# Point mutations in a minibinder against a DUF4347 domain-containing protein

The binder covered a mixed surface on its target, a DUF4347 domain-containing protein from Cyanophyceae. A helix there presented hydrophobic side chains and an arginine, while neighbouring loops added nonpolar, aromatic and basic groups.

Target sequence: MTSIAAADAPPAFDAIASNKVSKQLVFIDTAVKDFLFLVRGVYPQIPVVLLYPHRDGVEQITRTLAHRSNIEAIHIVSPGEPGRVQLGGANLTIDSIASYTEPLWQWRRALAPDAEILIYGCRVAIDPAIAAVSVALLNRLHALTGAQVAASSHPTGNAALGGNWELDVSTGEIFTPLAFPPQVRNAYSGILA

Starting minibinder, 63 residues: MTEENYHKLVKLYLSGKRSPEKVERLSKYSEYLTDEKLEKVLDSDDDELMEEAIKFAEKEAKK

Predicted starting complex, target first:
Amino acid sequence: MTSIAAADAPPAFDAIASNKVSKQLVFIDTAVKDFLFLVRGVYPQIPVVLLYPHRDGVEQITRTLAHRSNIEAIHIVSPGEPGRVQLGGANLTIDSIASYTEPLWQWRRALAPDAEILIYGCRVAIDPAIAAVSVALLNRLHALTGAQVAASSHPTGNAALGGNWELDVSTGEIFTPLAFPPQVRNAYSGILA
Amino acid sequence: MTEENYHKLVKLYLSGKRSPEKVERLSKYSEYLTDEKLEKVLDSDDDELMEEAIKFAEKEAKK
Repeated sequence: MTSIAAADAPPAFDAIASNKVSKQLVFIDTAVKDFLFLVRGVYPQIPVVLLYPHRDGVEQITRTLAHRSNIEAIHIVSPGEPGRVQLGGANLTIDSIASYTEPLWQWRRALAPDAEILIYGCRVAIDPAIAAVSVALLNRLHALTGAQVAASSHPTGNAALGGNWELDVSTGEIFTPLAFPPQVRNAYSGILA
Repeated sequence: MTEENYHKLVKLYLSGKRSPEKVERLSKYSEYLTDEKLEKVLDSDDDELMEEAIKFAEKEAKK
């Protein structure tokens, strides 16, 4: 189906990114502290798409992906809490993910067989009920999208604030480099909370 | 903030036409401006208009 509705989004979803041949995408939630710094800091060959607070971020990613194929990696940069990823107006948790089954399944069509999803957000891989690392949310994302998923069990961001940029929990081995060079990671002054 | 205004803000920031610090201040306090006012500031080349809007928004944030 050539989706005119999926293409009716203004070019604004790709306004920052001009490289239509890239097999990677970075999604940055505008609620991230100092998000402009991170937008500027992404490797220049990787398109950046903003996730807006007024719209469901799962739907926004889905619409962006509807126009793509053979995507090898997507990077999702968003505020995180134990077990929760904020995606615009959506909050993705082990409890809420069932309501996103259909859009997450649609991501498969755009993703390459060995695609990877890298989630940058504080403590996303922590189950708040037990205060411990859990891969459950990532496994559910993997089952729905087909992609290997990585996220953090620690604060993500500036080391002086107790953060790091390690995506230490994953559904499998991750080969995709982080979307930000070391200089950007060291200079970012915030935490992805 | 409207999606159009977010795009204008990012385009302005990446263009280098304004000091990065000033655009960052505008971004930080933009929730205290109406979308119409923010759009007027983003569409303008008037640096004093931008500074006035930022100062207004900073004052509103302290209330």

At the start, helix 1 of the binder supplied most of the interface. Its E3 formed a salt bridge with target R55, its H7 hydrogen-bonded to target Y52 and the backbone of target A12, and its Y6 lay against target T30, F35, Y52 and P53. Binder L9, V10 and Y13, joined by S27 from helix 2, gathered around target L36, while binder Y13 and L14 met target R40.

All structures and changes in binding described here were predicted by computer, and none was measured experimentally.

## Variant 1: K11R

Replacing K11 in binder helix 1 with arginine left the design about level with the start in the prediction. Neither side chain kept a steady contact with the target, and the positive charge was conserved. The binder shifted, and its V10 lost contact with target I16. The starting design remained the running best.

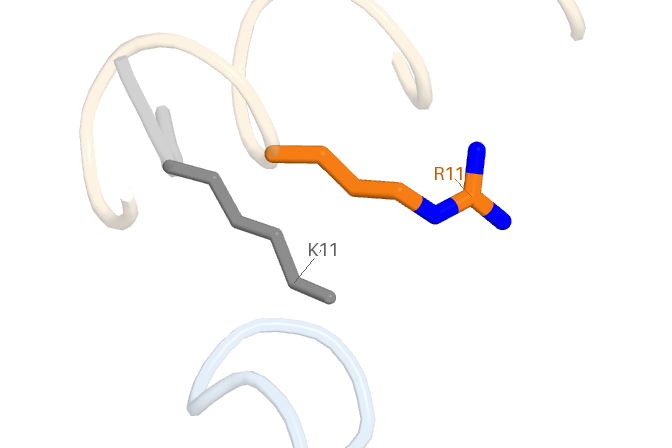
Binder mutation K11R, with the old side chain in gray and the new one in orange; target residues, blue in the close-ups, are too distant to appear here. Throughout, dashed lines are the polar contacts of just the one model drawn; the text follows the consensus of the predictions, so the two can differ.

## Variant 2: E24N

E24N, in binder helix 2, came out ahead in the prediction and was carried forward. The glutamate had made no lasting contact, whereas the shorter, neutral asparagine grazed target L36. The binder also settled differently: its E3 gained contact with target H54, its Y13 reached target F37, and its V10 exchanged target I16 for target F13. The benefit may have come more from this reseating of helix 1 than from the asparagine's own light contact.

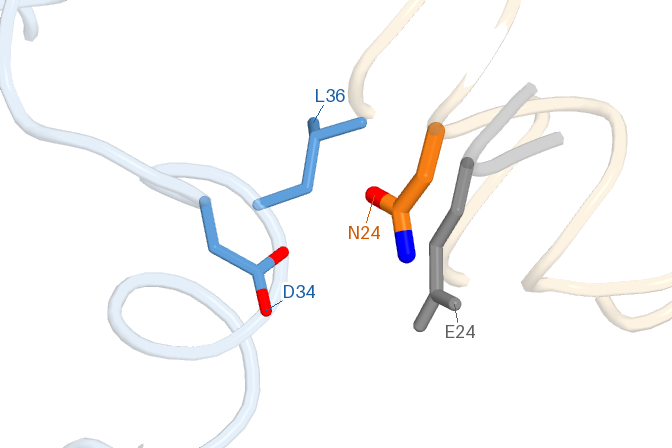
Binder mutation E24N, shown with target D34 and L36.

## Variant 3: V23A

Trimming V23 in binder helix 2 to alanine was expected to reduce affinity sharply, and the mutation was dropped. The valine had only brushed target L36, yet without it the binder could not be placed reliably. So light a contact does not explain the loss, although the branched side chain may have helped support the binder's own helices.

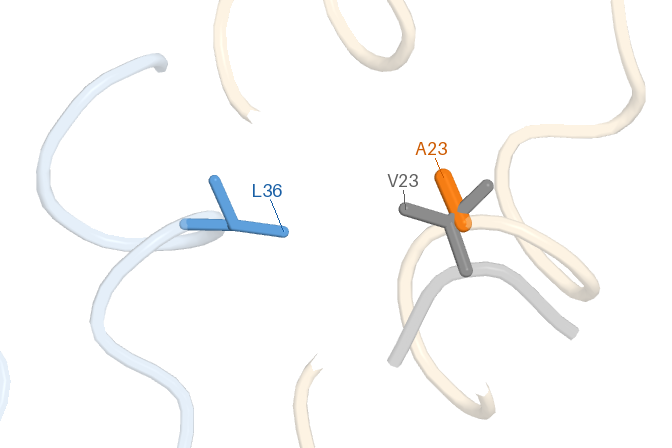
Binder mutation V23A beside target L36.

## Variant 4: V10I

With V10I in binder helix 1, the design fell far behind the running best in the prediction. Valine had nestled against target F13 and L36, while the isoleucine variant had no dependable binding position. Isoleucine is also hydrophobic and branched but is one carbon larger, which suggests a snug site with little spare room. Valine stayed.

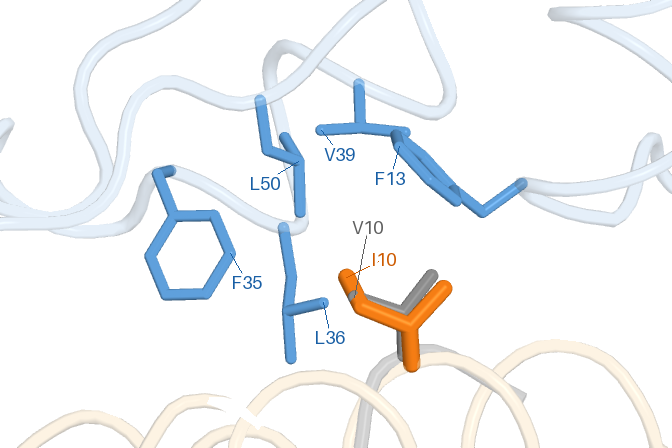
Binder mutation V10I among target F13, F35, L36, V39 and L50.

## Variant 5: L14Y

L14Y, further along binder helix 1, was expected to reduce affinity greatly. In the running best, the leucine rested against target P11 and R40. With tyrosine, the arrangement of the complex became uncertain, perhaps because a long, rigid ring could not fit the space that leucine occupied. The mutation was not kept.

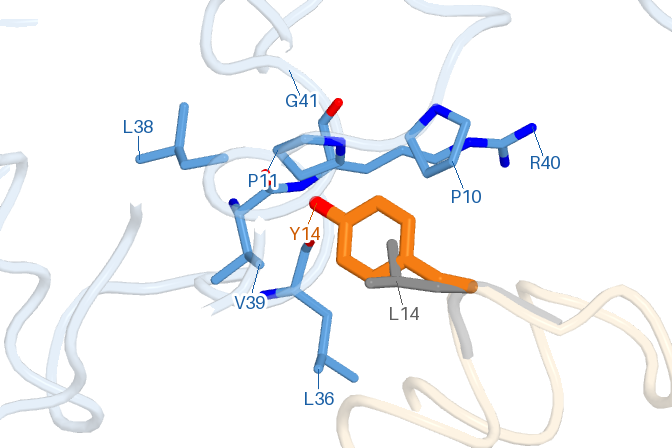
Binder mutation L14Y, laid onto the earlier design's pose, with target P10, P11, L36, L38, V39, R40 and G41.

## Variant 6: L9M

Methionine in place of L9, in binder helix 1, came out behind in the prediction, so leucine was retained. Both side chains lay against target L36. Elsewhere, target P11 lost contact with binder L14 and gained it with binder H7. These small changes do not clearly account for the result, though a flexible, unbranched methionine may fit the target leucine less firmly than a branched side chain.

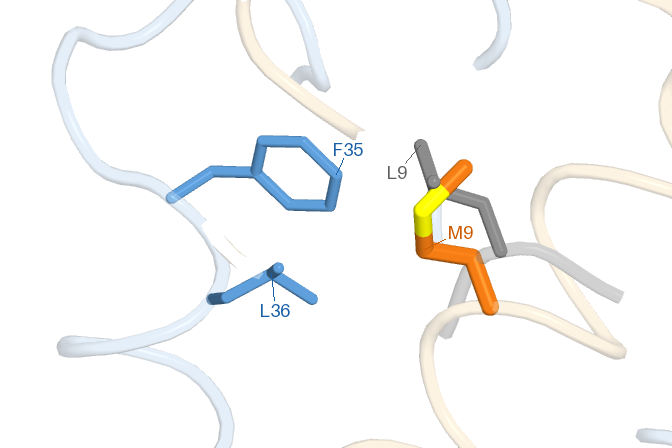
Binder mutation L9M next to target F35 and L36.

## Variant 7: K11R

K11R in binder helix 1, now made on the design carrying E24N, was expected to enhance affinity and joined the running best. Lysine still had no steady partner, but arginine lay against target F13, plausibly because its flat guanidinium group suits an aromatic ring. Binder E3 lost contact with target H54, as did binder L14 with target P11.

The same mutation had made little difference in the starting design. E24N had since brought binder V10 against target F13, and that shift probably put the ring within the arginine's reach too. A mutation's value can depend on what came before it.

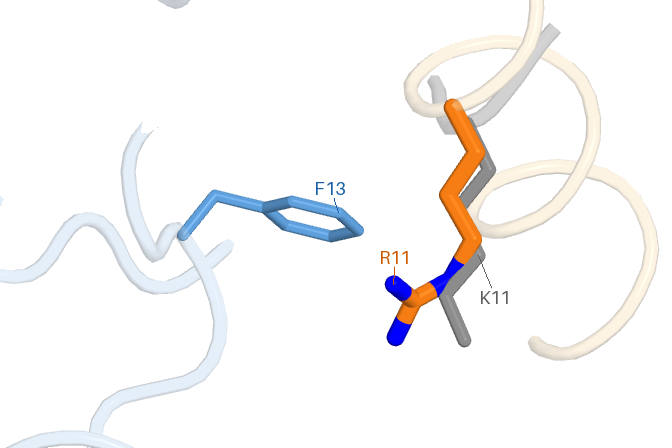
Binder mutation K11R with target F13.

## Variant 8: E3F

The prediction put E3F, near the start of binder helix 1, far behind the running best. Glutamate had leaned on target Y52 and formed a salt bridge with target R55. Phenylalanine offers bulk but no negative charge, and no trustworthy complex emerged with it. Loss of the charge pair was a likely cause, and glutamate was kept.

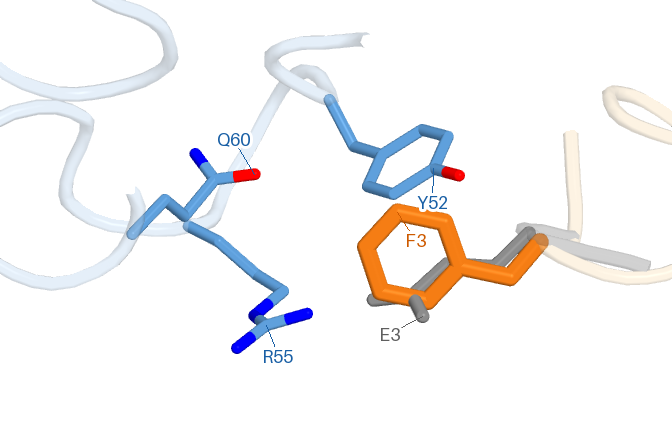
Binder mutation E3F, superimposed on the earlier design's pose, with target Y52, R55 and Q60.

## Variant 9: Y13F

Removing a hydroxyl from binder helix 1 through Y13F was expected to reduce affinity substantially. The tyrosine had spanned target L36, F37 and R40. Phenylalanine kept target L36 and R40 but no longer reached F37, suggesting that the hydroxyl end extended the ring's coverage of the target helix. No hydrogen bond from the tyrosine to the target was seen. The running best was unchanged.

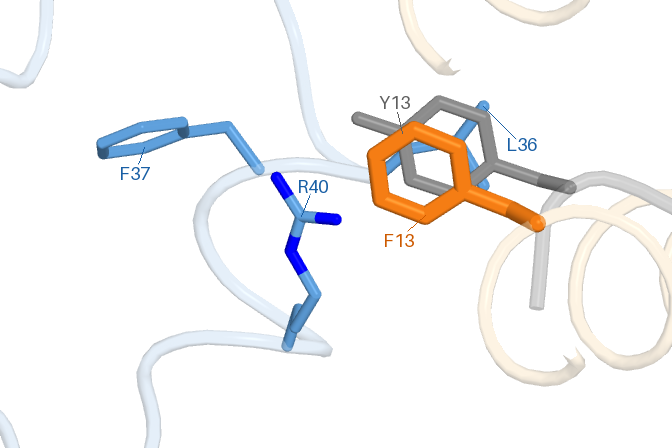
Binder mutation Y13F facing target L36, F37 and R40.

## Variant 10: N24H

N24H, in binder helix 2, came out far behind in the prediction and was discarded. Asparagine had made only glancing contact with target D34 and L36. Histidine pressed against target D34 and hydrogen-bonded to it, while binder Y13 lost target F37. The larger ring may have won its local bond at the expense of packing elsewhere, so a new hydrogen bond is best judged alongside what it displaces.

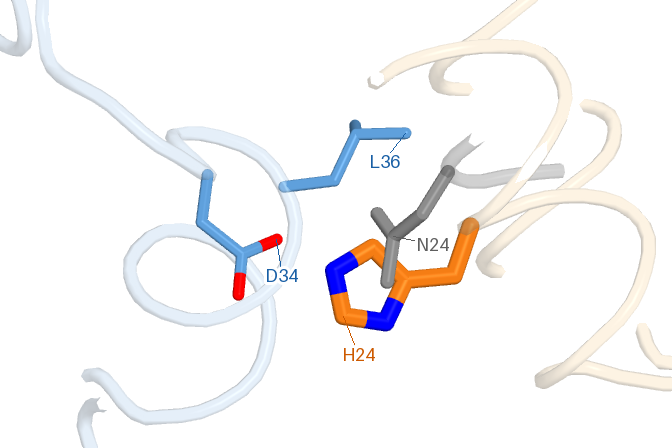
Binder mutation N24H near target D34 and L36.

## Variant 11: P20R

Changing P20 in binder helix 2 to arginine put the design ahead in the prediction, and P20R was carried forward with E24N and K11R. Proline had scarcely reached target R40, whereas arginine lay against it, bringing like charges close together. Arginines can stack their flat ends and align their aliphatic stems, so the added contact may have outweighed the repulsion.

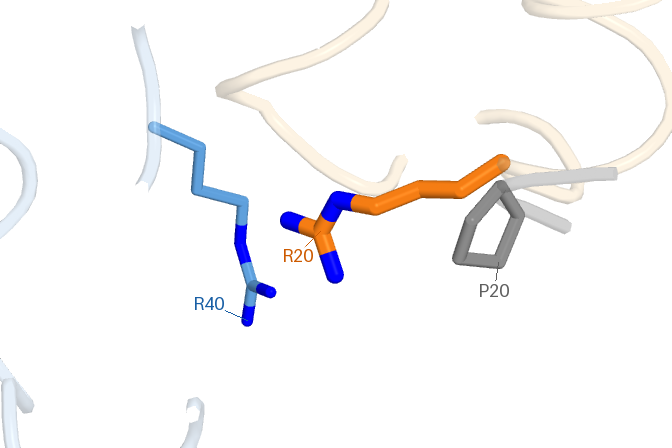
Binder mutation P20R alongside target R40.

## Variant 12: L9I

L9I, in binder helix 1, left predicted affinity essentially unchanged, and the running best kept its leucine. Isoleucine contacted target L36 just as leucine had. Taken with L9M, this suggests that the position accepts either of these branched hydrophobic side chains more readily than an unbranched one.

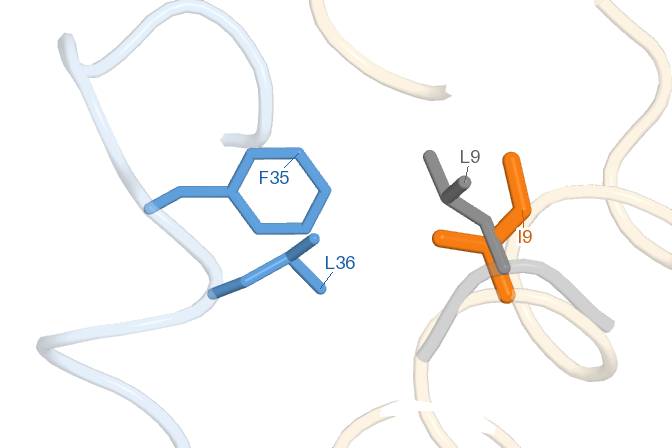
Binder mutation L9I with target F35 and L36.

## Variant 13: E3Y

Tyrosine in place of E3, in binder helix 1, was expected to reduce affinity by a wide margin. It kept contact with target Y52, reached target A9 and P10, and hydrogen-bonded to the A9 backbone. However, the salt bridge to target R55 disappeared, the binder moved, and its R11 came away from target F13. The new contacts apparently could not repay those losses, and E3Y was set aside.

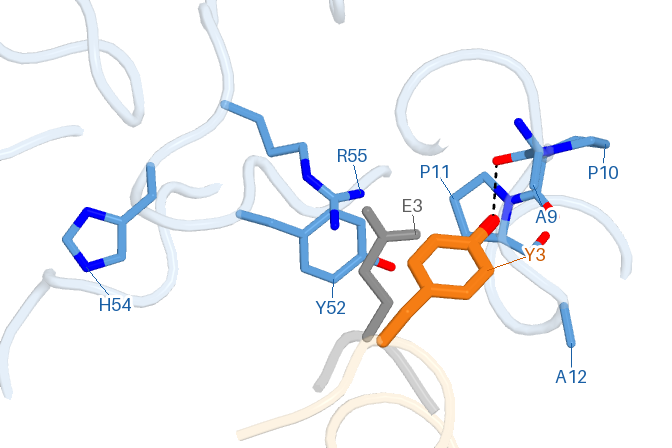
Binder mutation E3Y with target A9, P10, P11, A12, Y52, H54 and R55.

## Variant 14: E3M

E3M, at the same helix 1 position, also landed far behind in the prediction and was not adopted. Glutamate had held target Y52 and R55, whereas the methionine variant could not be positioned with any certainty. Methionine is flexible and closer to glutamate in size, so aromatic bulk alone is unlikely to explain the results here. Every replacement tried lacked the negative charge that paired with target R55.

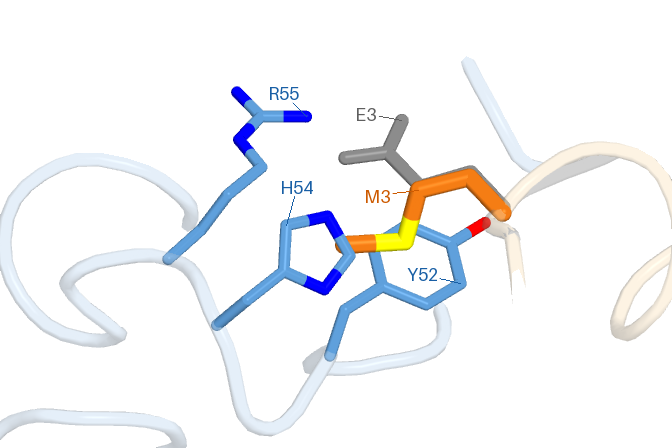
Binder mutation E3M, overlaid on the earlier design's pose, with target Y52, H54 and R55.

## Variant 15: R20L

A large reduction in affinity was expected from R20L in binder helix 2, so arginine stayed. Leucine only skimmed target R40, against which arginine had rested, and binder Y13 lost its contact with target F37. This suggests that the gain from P20R depended on arginine's reach and shape, beyond the simple removal of proline.

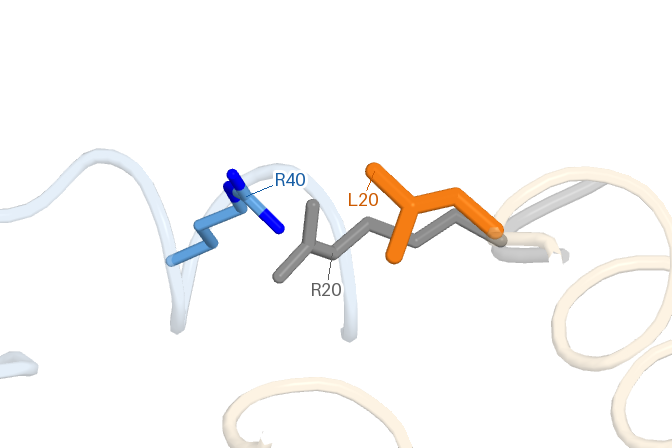
Binder mutation R20L beside target R40.

## Variant 16: Y13F

Y13F in binder helix 1, repeated with P20R present, came out behind in the prediction, though less severely than before. Once again phenylalanine preserved the contacts with target L36 and R40 and gave up the one with target F37. The contacts do not explain the smaller penalty, but the repeated loss supports a role for tyrosine's extra reach. Tyrosine was retained.

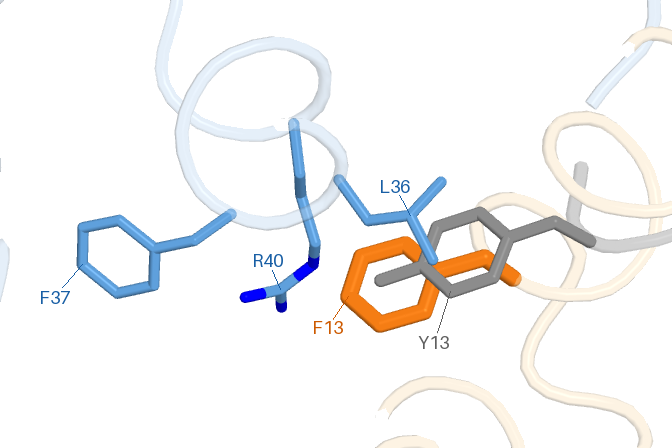
Binder mutation Y13F, shown with target L36, F37 and R40.

## K11R, P20R and E24N together

The best design overall carried K11R, P20R and E24N. It came out far ahead of the start in the prediction, and its interface was modelled with confidence.

Final sequence: MTEENYHKLVRLYLSGKRSREKVNRLSKYSEYLTDEKLEKVLDSDDDELMEEAIKFAEKEAKK

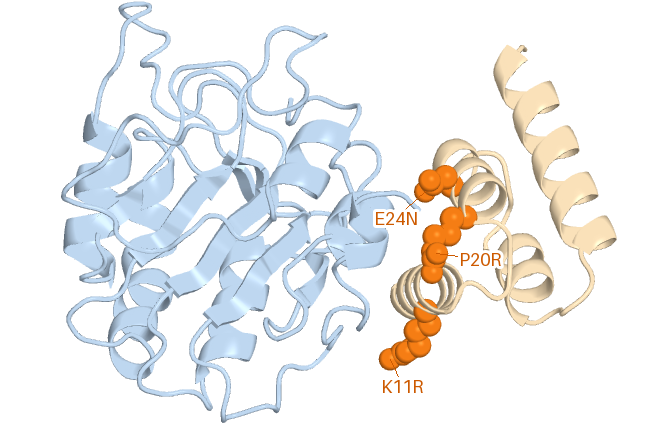
The whole final complex, with the target in pale blue, the binder in pale orange and the side chains changed by K11R, P20R and E24N as orange spheres.

## What this target wants from a binder

The predictions favored a binder whose helix 1 joined a charge pair to closely fitted hydrophobic packing. At one end, they preferred an acidic side chain at binder position 3, opposite target R55. Nearby, binder Y6 covered target T30, F35, Y52 and P53, and binder H7 touched target F13 and hydrogen-bonded to target Y52, although neither binder residue was varied.

Around target L36, the favored binder residues were leucine or isoleucine at position 9, a compact valine at 10, and a tyrosine at 13 long enough to reach target F37. At the edges, they were arginine at 11 against target F13, and leucine at 14 and arginine at 20 against target R40. Binder helix 2 also did best with valine at 23 and a small, neutral asparagine at 24, despite their faint contacts.

The predictions argued against trading the binder's acid at position 3 for an uncharged hydrophobic or aromatic group, adding bulk at 10 or 14, or removing the hydroxyl at 13. They also disfavored methionine at 9, leucine at 20, alanine at 23 and histidine at 24. Keeping the contacts with target R55, F13 and F37 appeared to matter more than gaining a new hydrogen bond.